# Antibody Fv variants against a *Spirosoma profusum* LytTR family transcriptional regulator

Target sequence: MKSTPHLKPHIPDGTPQVSWLLAEGNYTHLHFHNGSQYLLAITLCKVCQRYPYLLRLNKQLAVDPTLIVGWQRLAAKQMIVVLERWGNRQTVVVSRRRIREVRQLLRQIKG

Starting Fv, numbered sequentially along each chain: VH: QVQLQESGPGLVKPSETLSLTCTVSGFSVSKSQYHWVRQAPGKGLEWLGVIYYEGDTDYNTPFTSRLTISVDTSKNQFSLKLSSVTAADTAVYYCARLKKGLLGHWGQGTLVTVSS VL: EIVLTQSPDFQSVTPKEKVTITCRASQSLSLHLHWYQQKPDQSPKLLIKHAKILESGIPSRFSGSGSGTDFTLTINSLEAEDAATYYCQQSISQPYTFGQGTKLEIK

Here is the predicted structure of the unmutated complex.
């Protein structure tokens, strides 16, 4: 019988805010706004449920939308966002099934 | 389209268990997060806890020992049980659904009075 | 736990006036602060999301601003139907918390 509980990540009082999540196989890296990190043996999908303010971009990445400094829809099924983290910019591909939701949210927050 | 409706006894005796059910229509109870929030008469809103679509729960710290949130997928319902109630637990109880990270769907609320 | 402190607790307002309600957070929320309206005997209604974005169907006289720890809800040209209690709510950290509320009444 599978164990019912997975780890239940939450931010205790005084803990830094989670800014992005990165999948690594069945593990998820939690990255905090203060630069600290934490690794959980829990899938990205389940961790995202605890941090609903994060925007899922693709199978590997969910981010606080405040980290997105640019985006471009290159075609109907091709979209990228530009993340800025710690002074570095990185282009990230948005999963095709998520493009509509991501575009809608970014237009409302950044537009 | 999505509707939530609280149901349960409006009167509960002190020291007993308060039990409420939220019936969800227009959306599957197993496909979202569902929350309970309460409001004592004349007071503000207090978040009680959440049930996730895989069945895990998180509870607000003061309620950890007394609160249970559960789901019945066959009836498309989730429920709240709060044990050992006192007059301080008298409140309007709301169920709510998380949509796109926000509590955007609320039931109408049900008043529960804890009184002898 | 993140404490949200609203100001004022209560305000009696003449129709057509501009109303400003503030919410101050005990730690940074970035933009993850939302505003709800609750009329007597009704459930809360989401009004403004992500500090500044109006929820669908909300009149344009409502606006929100701020980031970090200081947030403002503004009603430009108050109408009688706006008499309600207004709550800010943070979604960044459990337990999710609400401000204590600001009750607006019509003079």
């Amino acid at each position: 019988m599978k164990s019912t509980p997975h780890l239940k990540p939450h931010i205790p009082d005084g803990t830094p805010q989670v800014s992005w999540l990165l999948a690594e196989g069945n593990y998820t890296h939690l990255h905090f706004h203060n630069g600290s990190q934490y690794l959980l043996a829990i899938t990205l999908c389940k961790v995202c449920q605890r941090y609903p303010y994060l925007l899922r971009l693709n199978k590997q990445l969910a981010v606080d939308p405040t980290l997105i400094v640019g985006w471009q829809r290159l075609a109907a099924k091709q979209m990228i966002v530009v993340l800025e983290r710690w002074g570095n910019r990185q282009t990230v591909v948005v999963s095709r099934r998520r493009i509509r939701e991501v575009r809608q949210l970014l237009r409302q927050i950044k537009g | 389209q999505v509707q939530l409706q609280e149901s349960g006894p409006g009167l509960v005796k002190p020291s007993e268990t308060l039990s409420l059910t939220c019936t969800v229509s227009g959306f599957s109870v197993s496909k979202s997060q569902y929350h309970w929030v309460r409001q004592a008469p004349g007071k503000g809103l207090e978040w009680l806890g959440v049930i996730y679509y895989e069945g895990d729960t998180d509870y607000n710290t003061p309620f950890t020992s007394r609160l249970t949130i559960s789901v019945d997928t066959s009836k498309n319902q989730f429920s709240l049980k709060l044990s050992s109630v006192t007059a301080a637990d008298t409140a309007v109880y709301y169920c709510a659904r998380l949509k796109k990270g926000l509590l955007g769907h609320w039931g109408q609320g049900t008043l529960v009075t804890v009184s002898s | 736990e993140i404490v949200l402190t609203q100001s004022p607790d209560f305000q009696s307002v003449t129709p057509k006036e501009k109303v400003t309600i503030t919410c101050r957070a005990s730690q940074s929320l970035s933009l993850h602060l939302h505003w709800y309206q609750q009329k007597p005997d009704q459930s809360p209604k989401l009004l403004i999301k992500h500090a500044k974005i109006l929820e669908s169907g909300i009149p344009s006289r409502f606006s929100g601003s701020g980031s970090g720890t200081d947030f403002t809800l503004t009603i430009n040209s108050l109408e009688a139907e706006d008499a309600a209690t207004y709550y800010c709510q943070q979604s960044i950290s459990q337990p999710y918390t609400f401000g204590q509320g600001t009750k607006l009444e019509i003079k």

Every structure and every shift in binding described here is a prediction, with no measurement behind it.

## Step 1: heavy Y53→T / light I92→V

In the starting design, heavy Y53 rests against target Q49, and light I92 against target Q17 and Y53. The pair is predicted to improve binding and becomes the current lead.

Heavy T53 hydrogen-bonds to target Q49 through both backbone and side chain. Light V92 keeps only target Q17, and heavy L98 leaves target P52. A small hydroxyl side chain plausibly suits the glutamine better than a ring, though neither change is tested alone.

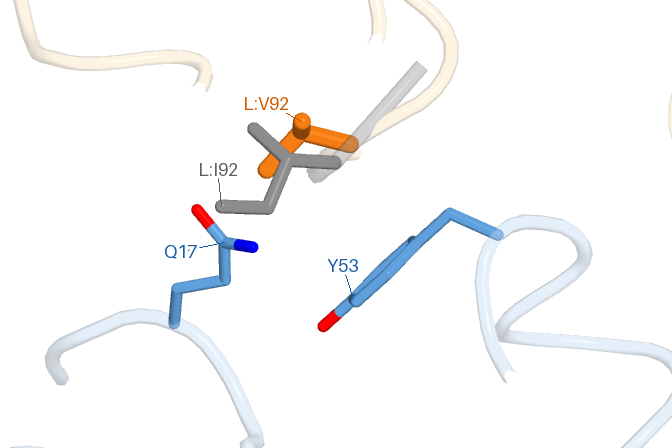
Light I92→V beside target Q17 and Y53, with the old side chain gray, the new one orange and target residues blue. In every panel, a dashed line is a polar contact in that particular model; the description keeps to bonds found in a majority of the models.

## Step 2: light S91→L

Light S91, in CDR-L3, only grazes target P52 and Y53. Leucine scores far above the current lead and is carried forward.

Its own contact is just as faint, but heavy L98 returns to target P52, light H32 reaches target P65, and light H50 meets target L105. The larger hydrophobic side chain may act indirectly, filling space that positions the surrounding loops.

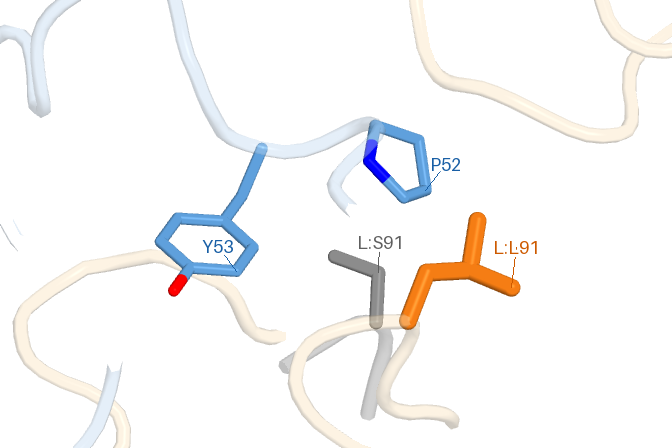
Light S91→L near target P52 and Y53.

## Step 3: heavy Y52→T / heavy D56→N

In CDR-H2, heavy Y52 lies against target Q49 and R50, while heavy D56 forms a salt bridge with that arginine. The calculation disfavors the pair, and the lead stands.

Heavy T52 reaches only target Q49, and heavy N56 has no stable partner. Neighboring bonds to target Q49 and K8 also disappear, and new light-chain hydrogen bonds to target T15 and R50 do not compensate. Removing both a ring and a negative charge from around the arginine is the likely cost.

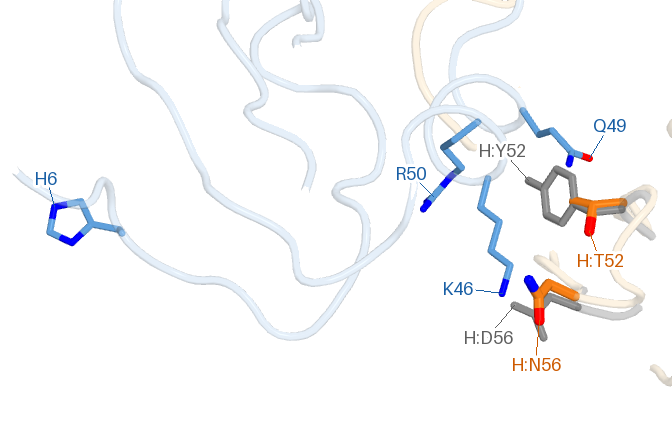
Heavy Y52→T / heavy D56→N with target H6, K46, Q49 and R50.

## Step 4: heavy Y34→W

Heavy Y34, in CDR-H1, makes no lasting contact with the target. Tryptophan is predicted to be tolerated, with no clear gain, and is not adopted at this step.

The new ring likewise has no target partner, which may explain the indifference. Light Y96 loses its hydrogen bond to the target R50 backbone at no evident cost.

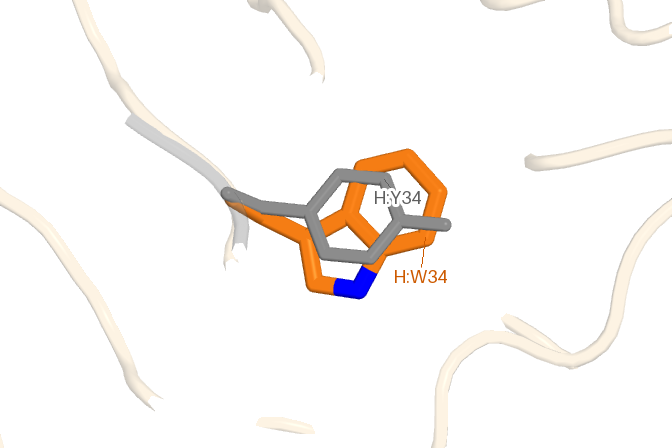
Heavy Y34→W, with no target residue close enough to draw.

## Step 5: heavy Y34→W / heavy E54→D / heavy D58→E / heavy K100→S

Heavy E54 touches target K46, hydrogen-bonds to target Q49 and pairs with target R50. Heavy D58 forms salt bridges with target K8 and R50, heavy K100 brushes target E101 and Q104, and heavy Y34 has no partner. This variant is less likely to bind, by the model, and is set aside.

Heavy D54 retains only target K46, and heavy E58 merely skims target K8. Heavy S100 stays marginal, heavy W34 stays unengaged, and light H32 leaves target P65. Both acids keep their charge yet lose their salt bridges, suggesting that reach matters, although the four changes cannot be separated.

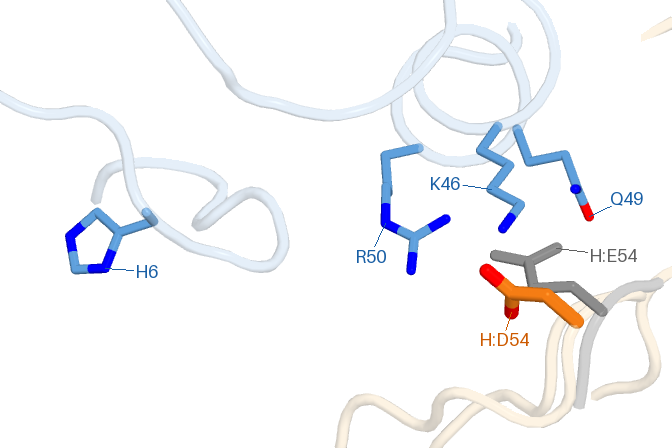
Heavy E54→D with target H6, K46, Q49 and R50.

## Step 6: light H32→T

Light H32, in CDR-L1, nestles against target Y53, D64 and P65 and hydrogen-bonds to the aspartate. Threonine is predicted to impair binding severely, so histidine stays.

Light T32 touches only target Y53, and the heavy T57 backbone loses its bond to target K8. Threonine is probably too short to replace an imidazole that offers both a flat packing surface and a well-placed hydrogen bond.

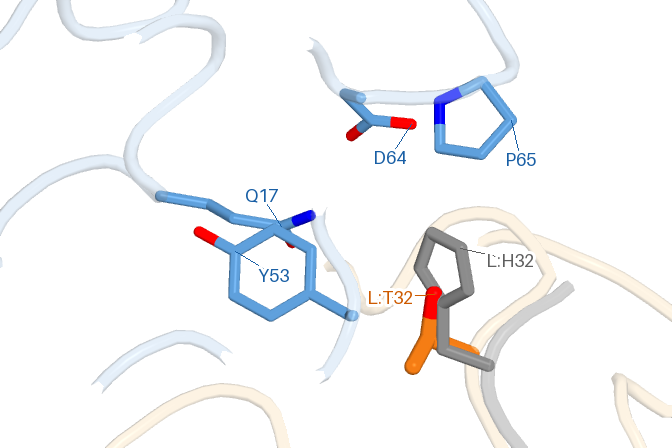
Light H32→T among target Q17, Y53, D64 and P65.

## Step 7: heavy Q33→S / light H50→I

Heavy Q33 hydrogen-bonds to the backbone of target Q49, and light H50 sits on the helical target residues L105 and I109. The pair scores about level with the current lead and is not kept.

Heavy S33 scarcely reaches target Q49, and light I50 holds only target I109. Light I53 also leaves that isoleucine, and light Y96 loses its bond to target R50. The contacts do not explain why these losses cost so little.

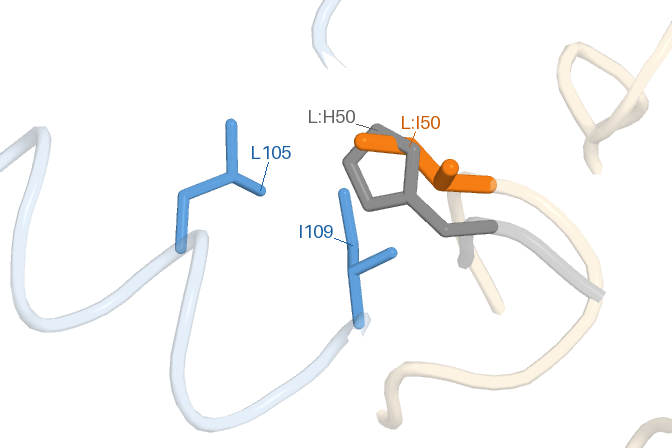
Light H50→I beside target L105 and I109.

## Step 8: heavy Y34→W / heavy K99→D / light L31→I / light I53→V

Neither heavy residue has a steady target partner. Light L31 grazes target I109, while light I53 leans on target Q108 and I109. The calculation favors this combination, and all four changes enter the current lead.

Light I31 now fits against target T66 and I109, light V53 keeps target Q108, and the heavy T57 bond to target K8 goes. Better packing by light I31 is a plausible contributor, but an indirect effect of the charge reversal at heavy 99 is also possible. Heavy W34 alone makes little difference in step 4.

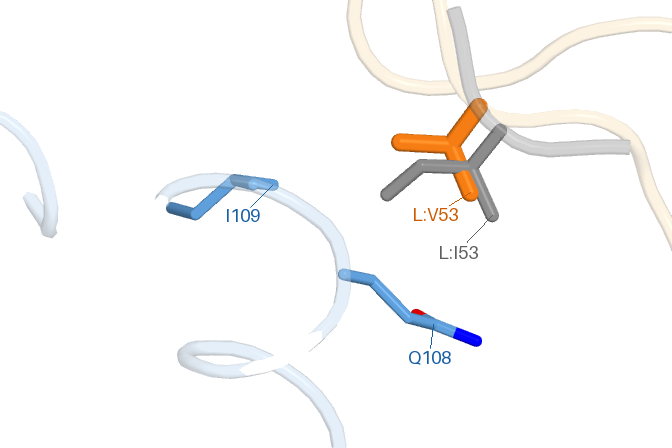
Light I53→V beside target Q108 and I109.

## Step 9: light L29→Y / light I31→N / light L91→F / light Y96→D

Light L29 brushes target Q17, and light L91 skims target P52 and Y53. Light I31 contacts target T66 and I109, while light Y96 covers target P52 and bonds to the target R50 backbone. The set is predicted to be highly damaging and is dropped.

The model cannot place this Fv reliably, so no new contacts can be read. Crowding by the added rings, or polar groups replacing packing side chains, could be responsible.

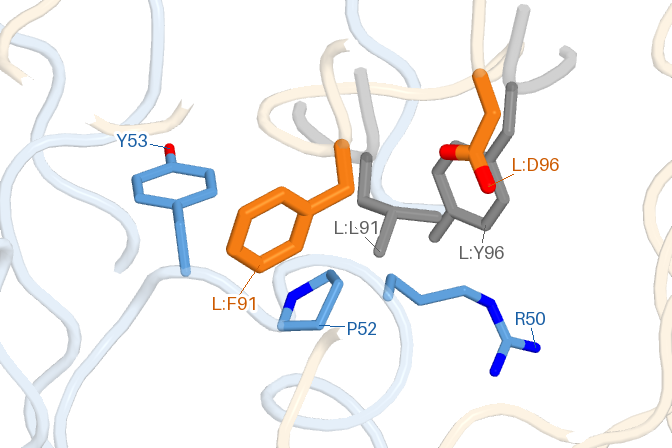
Light L91→F / light Y96→D with target R50, P52 and Y53.

## Step 10: heavy G101→R

Heavy G101, in CDR-H3, makes glancing contact with target P52. Arginine scores about the same as the current lead, which keeps its glycine.

Heavy R101 stretches across target P52, Y53 and L105 and forms a salt bridge with target E101. The cost of ordering and desolvating a long, charged side chain may cancel these gains.

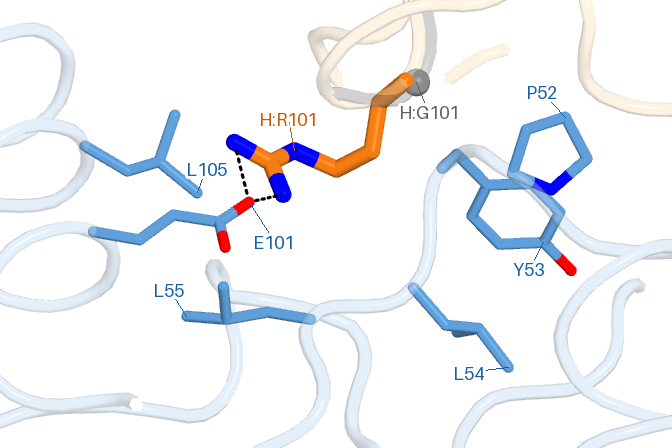
Heavy G101→R with target P52, Y53, E101 and L105.

## Step 11: light S28→Y / light K49→N

Light S28 bonds through its backbone to target Q17, and light K49, in the framework, just reaches target Q108. Predicted binding is essentially unchanged, and neither change is retained.

Light Y28 preserves the bond, as expected for a main-chain interaction, while light N49 has no stable contact. Heavy T57 regains target K8, but light H50 leaves target L105 and light Y96 loses its bond to target R50. Both altered side chains appear peripheral.

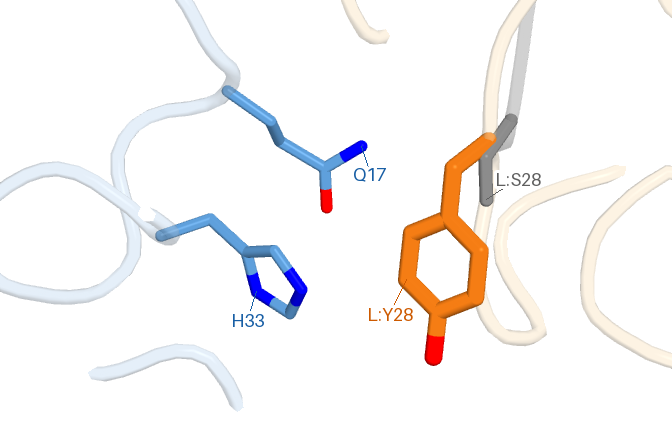
Light S28→Y near target Q17 and H33.

## Step 12: heavy D56→E / light L29→I / light H32→L / light V53→L

Heavy D56 pairs with target R50, and light H32 engages target Y53, D64 and P65. Light L29 grazes target Q17, and light V53 touches target Q108. The variant scores far below the current lead and is discarded.

Heavy E56 keeps the salt bridge, light I29 remains marginal, and light L53 adds target I109. Light L32, however, retains only target Y53, and light H50 leaves target L105. The resemblance to step 6 makes the loss of light H32 the likeliest cause, since a leucine side chain cannot hydrogen-bond to target D64.

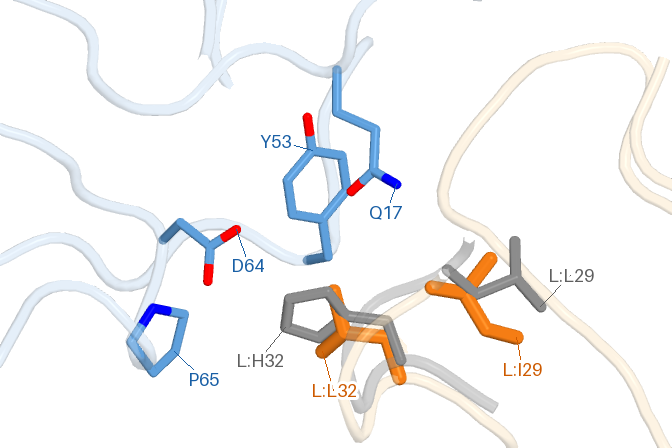
Light H32→L / light L29→I with target Q17, Y53, D64 and P65.

## Step 13: heavy E54→D / heavy K100→M / light K52→S / light V53→I

Heavy E54 spans target K46, Q49 and R50, and heavy K100 skirts target E101 and Q104. Light K52 and V53 rest on target I109 and Q108, respectively. Together the changes are predicted to impair binding, leaving the lead as it is.

Heavy D54 forms a salt bridge with target K46 but gives up target Q49 and R50. Heavy M100 settles against target E101, Q104 and L105, light I53 keeps target Q108, and light S52 disengages. Heavy T53, light S28 and light H50 also shed contacts. As in step 5, the shortened acid is a suspect, though it is not isolated.

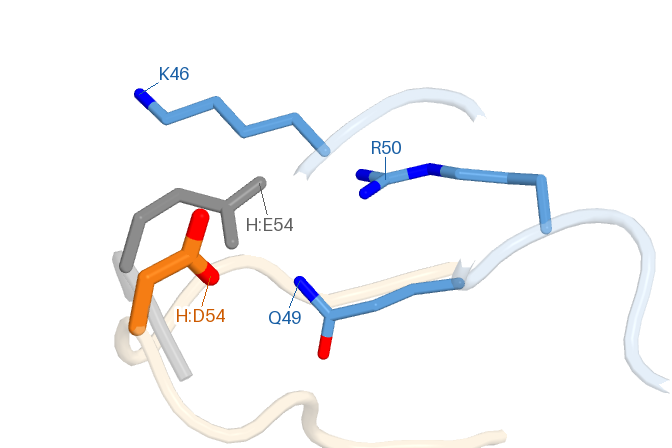
Heavy E54→D beside target K46, Q49 and R50.

## Step 14: heavy K100→V / light Q94→W

Heavy K100 lightly touches target E101 and Q104, as light Q94 does target K8. By the model, the resulting Fv is less likely to bind, and it is not carried forward.

Light W94 lies against target D13 with a hydrogen bond between their backbones, and light S93 bonds to target T15. Heavy V100 only brushes target E101, and light S28 loses target Q17. These contacts give no clear explanation. Losing the lysine may remove a longer-range attraction to target E101, which would also fit steps 5 and 13.

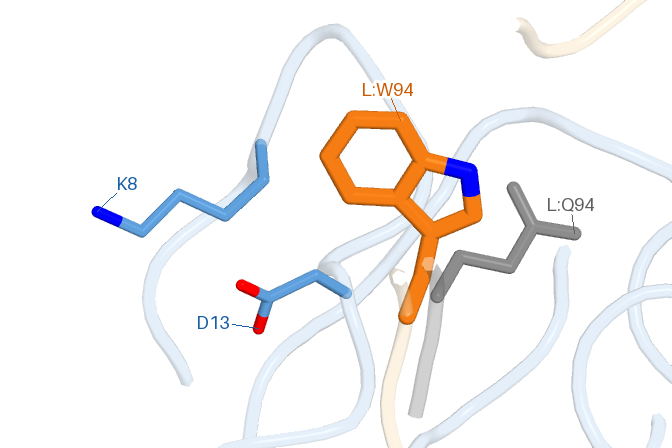
Light Q94→W near target K8 and D13.

## Step 15: heavy D58→L / light K52→Q

In the current lead, heavy D58 forms a salt bridge with target K8, and light K52 lies along target I109. The calculation neither favors nor disfavors the pair, and the lead is unchanged.

Heavy L58 has no steady partner, while light Q52 bonds to the target I109 backbone. Light S93 gains target D13, G14 and T15, and light S28 loses target Q17. Either the salt bridge matters little or the gains offset its loss.

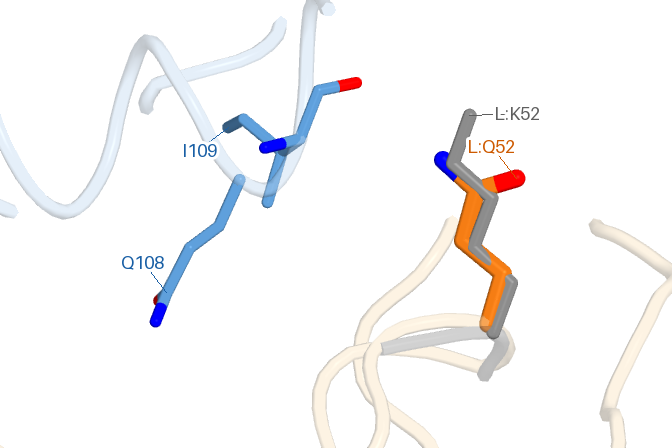
Light K52→Q beside target Q108 and I109.

## Heavy Y34→W / Y53→T / K99→D with light L31→I / I53→V / S91→L / I92→V

The best design overall is the lead from step 8, which includes the changes from steps 1 and 2. It scores far above the start, and its interface is modelled with confidence.

Final Fv: VH: QVQLQESGPGLVKPSETLSLTCTVSGFSVSKSQWHWVRQAPGKGLEWLGVIYTEGDTDYNTPFTSRLTISVDTSKNQFSLKLSSVTAADTAVYYCARLDKGLLGHWGQGTLVTVSS VL: EIVLTQSPDFQSVTPKEKVTITCRASQSLSIHLHWYQQKPDQSPKLLIKHAKVLESGIPSRFSGSGSGTDFTLTINSLEAEDAATYYCQQLVSQPYTFGQGTKLEIK

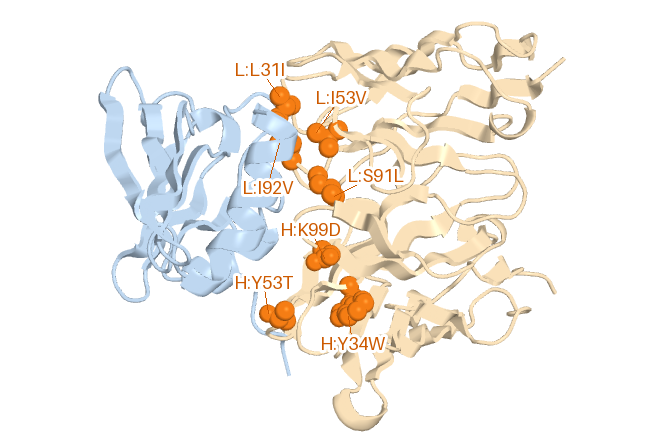
The whole final complex, with the target pale blue, the binder pale orange and side chains that differ from the start as orange spheres.

## What the predictions favor against this target

On the heavy chain, the predictions favor a polar, acidic CDR-H2 facing target K46, Q49 and R50: an aromatic ring at heavy 52, a small hydrogen-bonding residue at heavy 53, glutamate at heavy 54 and an acid at heavy 56. These preferences all rest on combined changes.

The clearest single-position evidence lies on the light chain. The model prefers histidine at light 32, against target Y53, D64 and P65, and leucine over serine at light 91, apparently as support for nearby loops. The best design also places light I31 against target T66 and I109 and the light Y96 ring on target P52, suggesting a need for hydrophobic packing there.

The predictions argue against replacing light H32 and, less certainly, against shortening heavy E54, stripping ring and charge from around target R50, removing heavy K100, or putting bulky and polar replacements into CDR-L1 and CDR-L3 together. Extra contacts alone, as with arginine at heavy 101, do not ensure better predicted binding.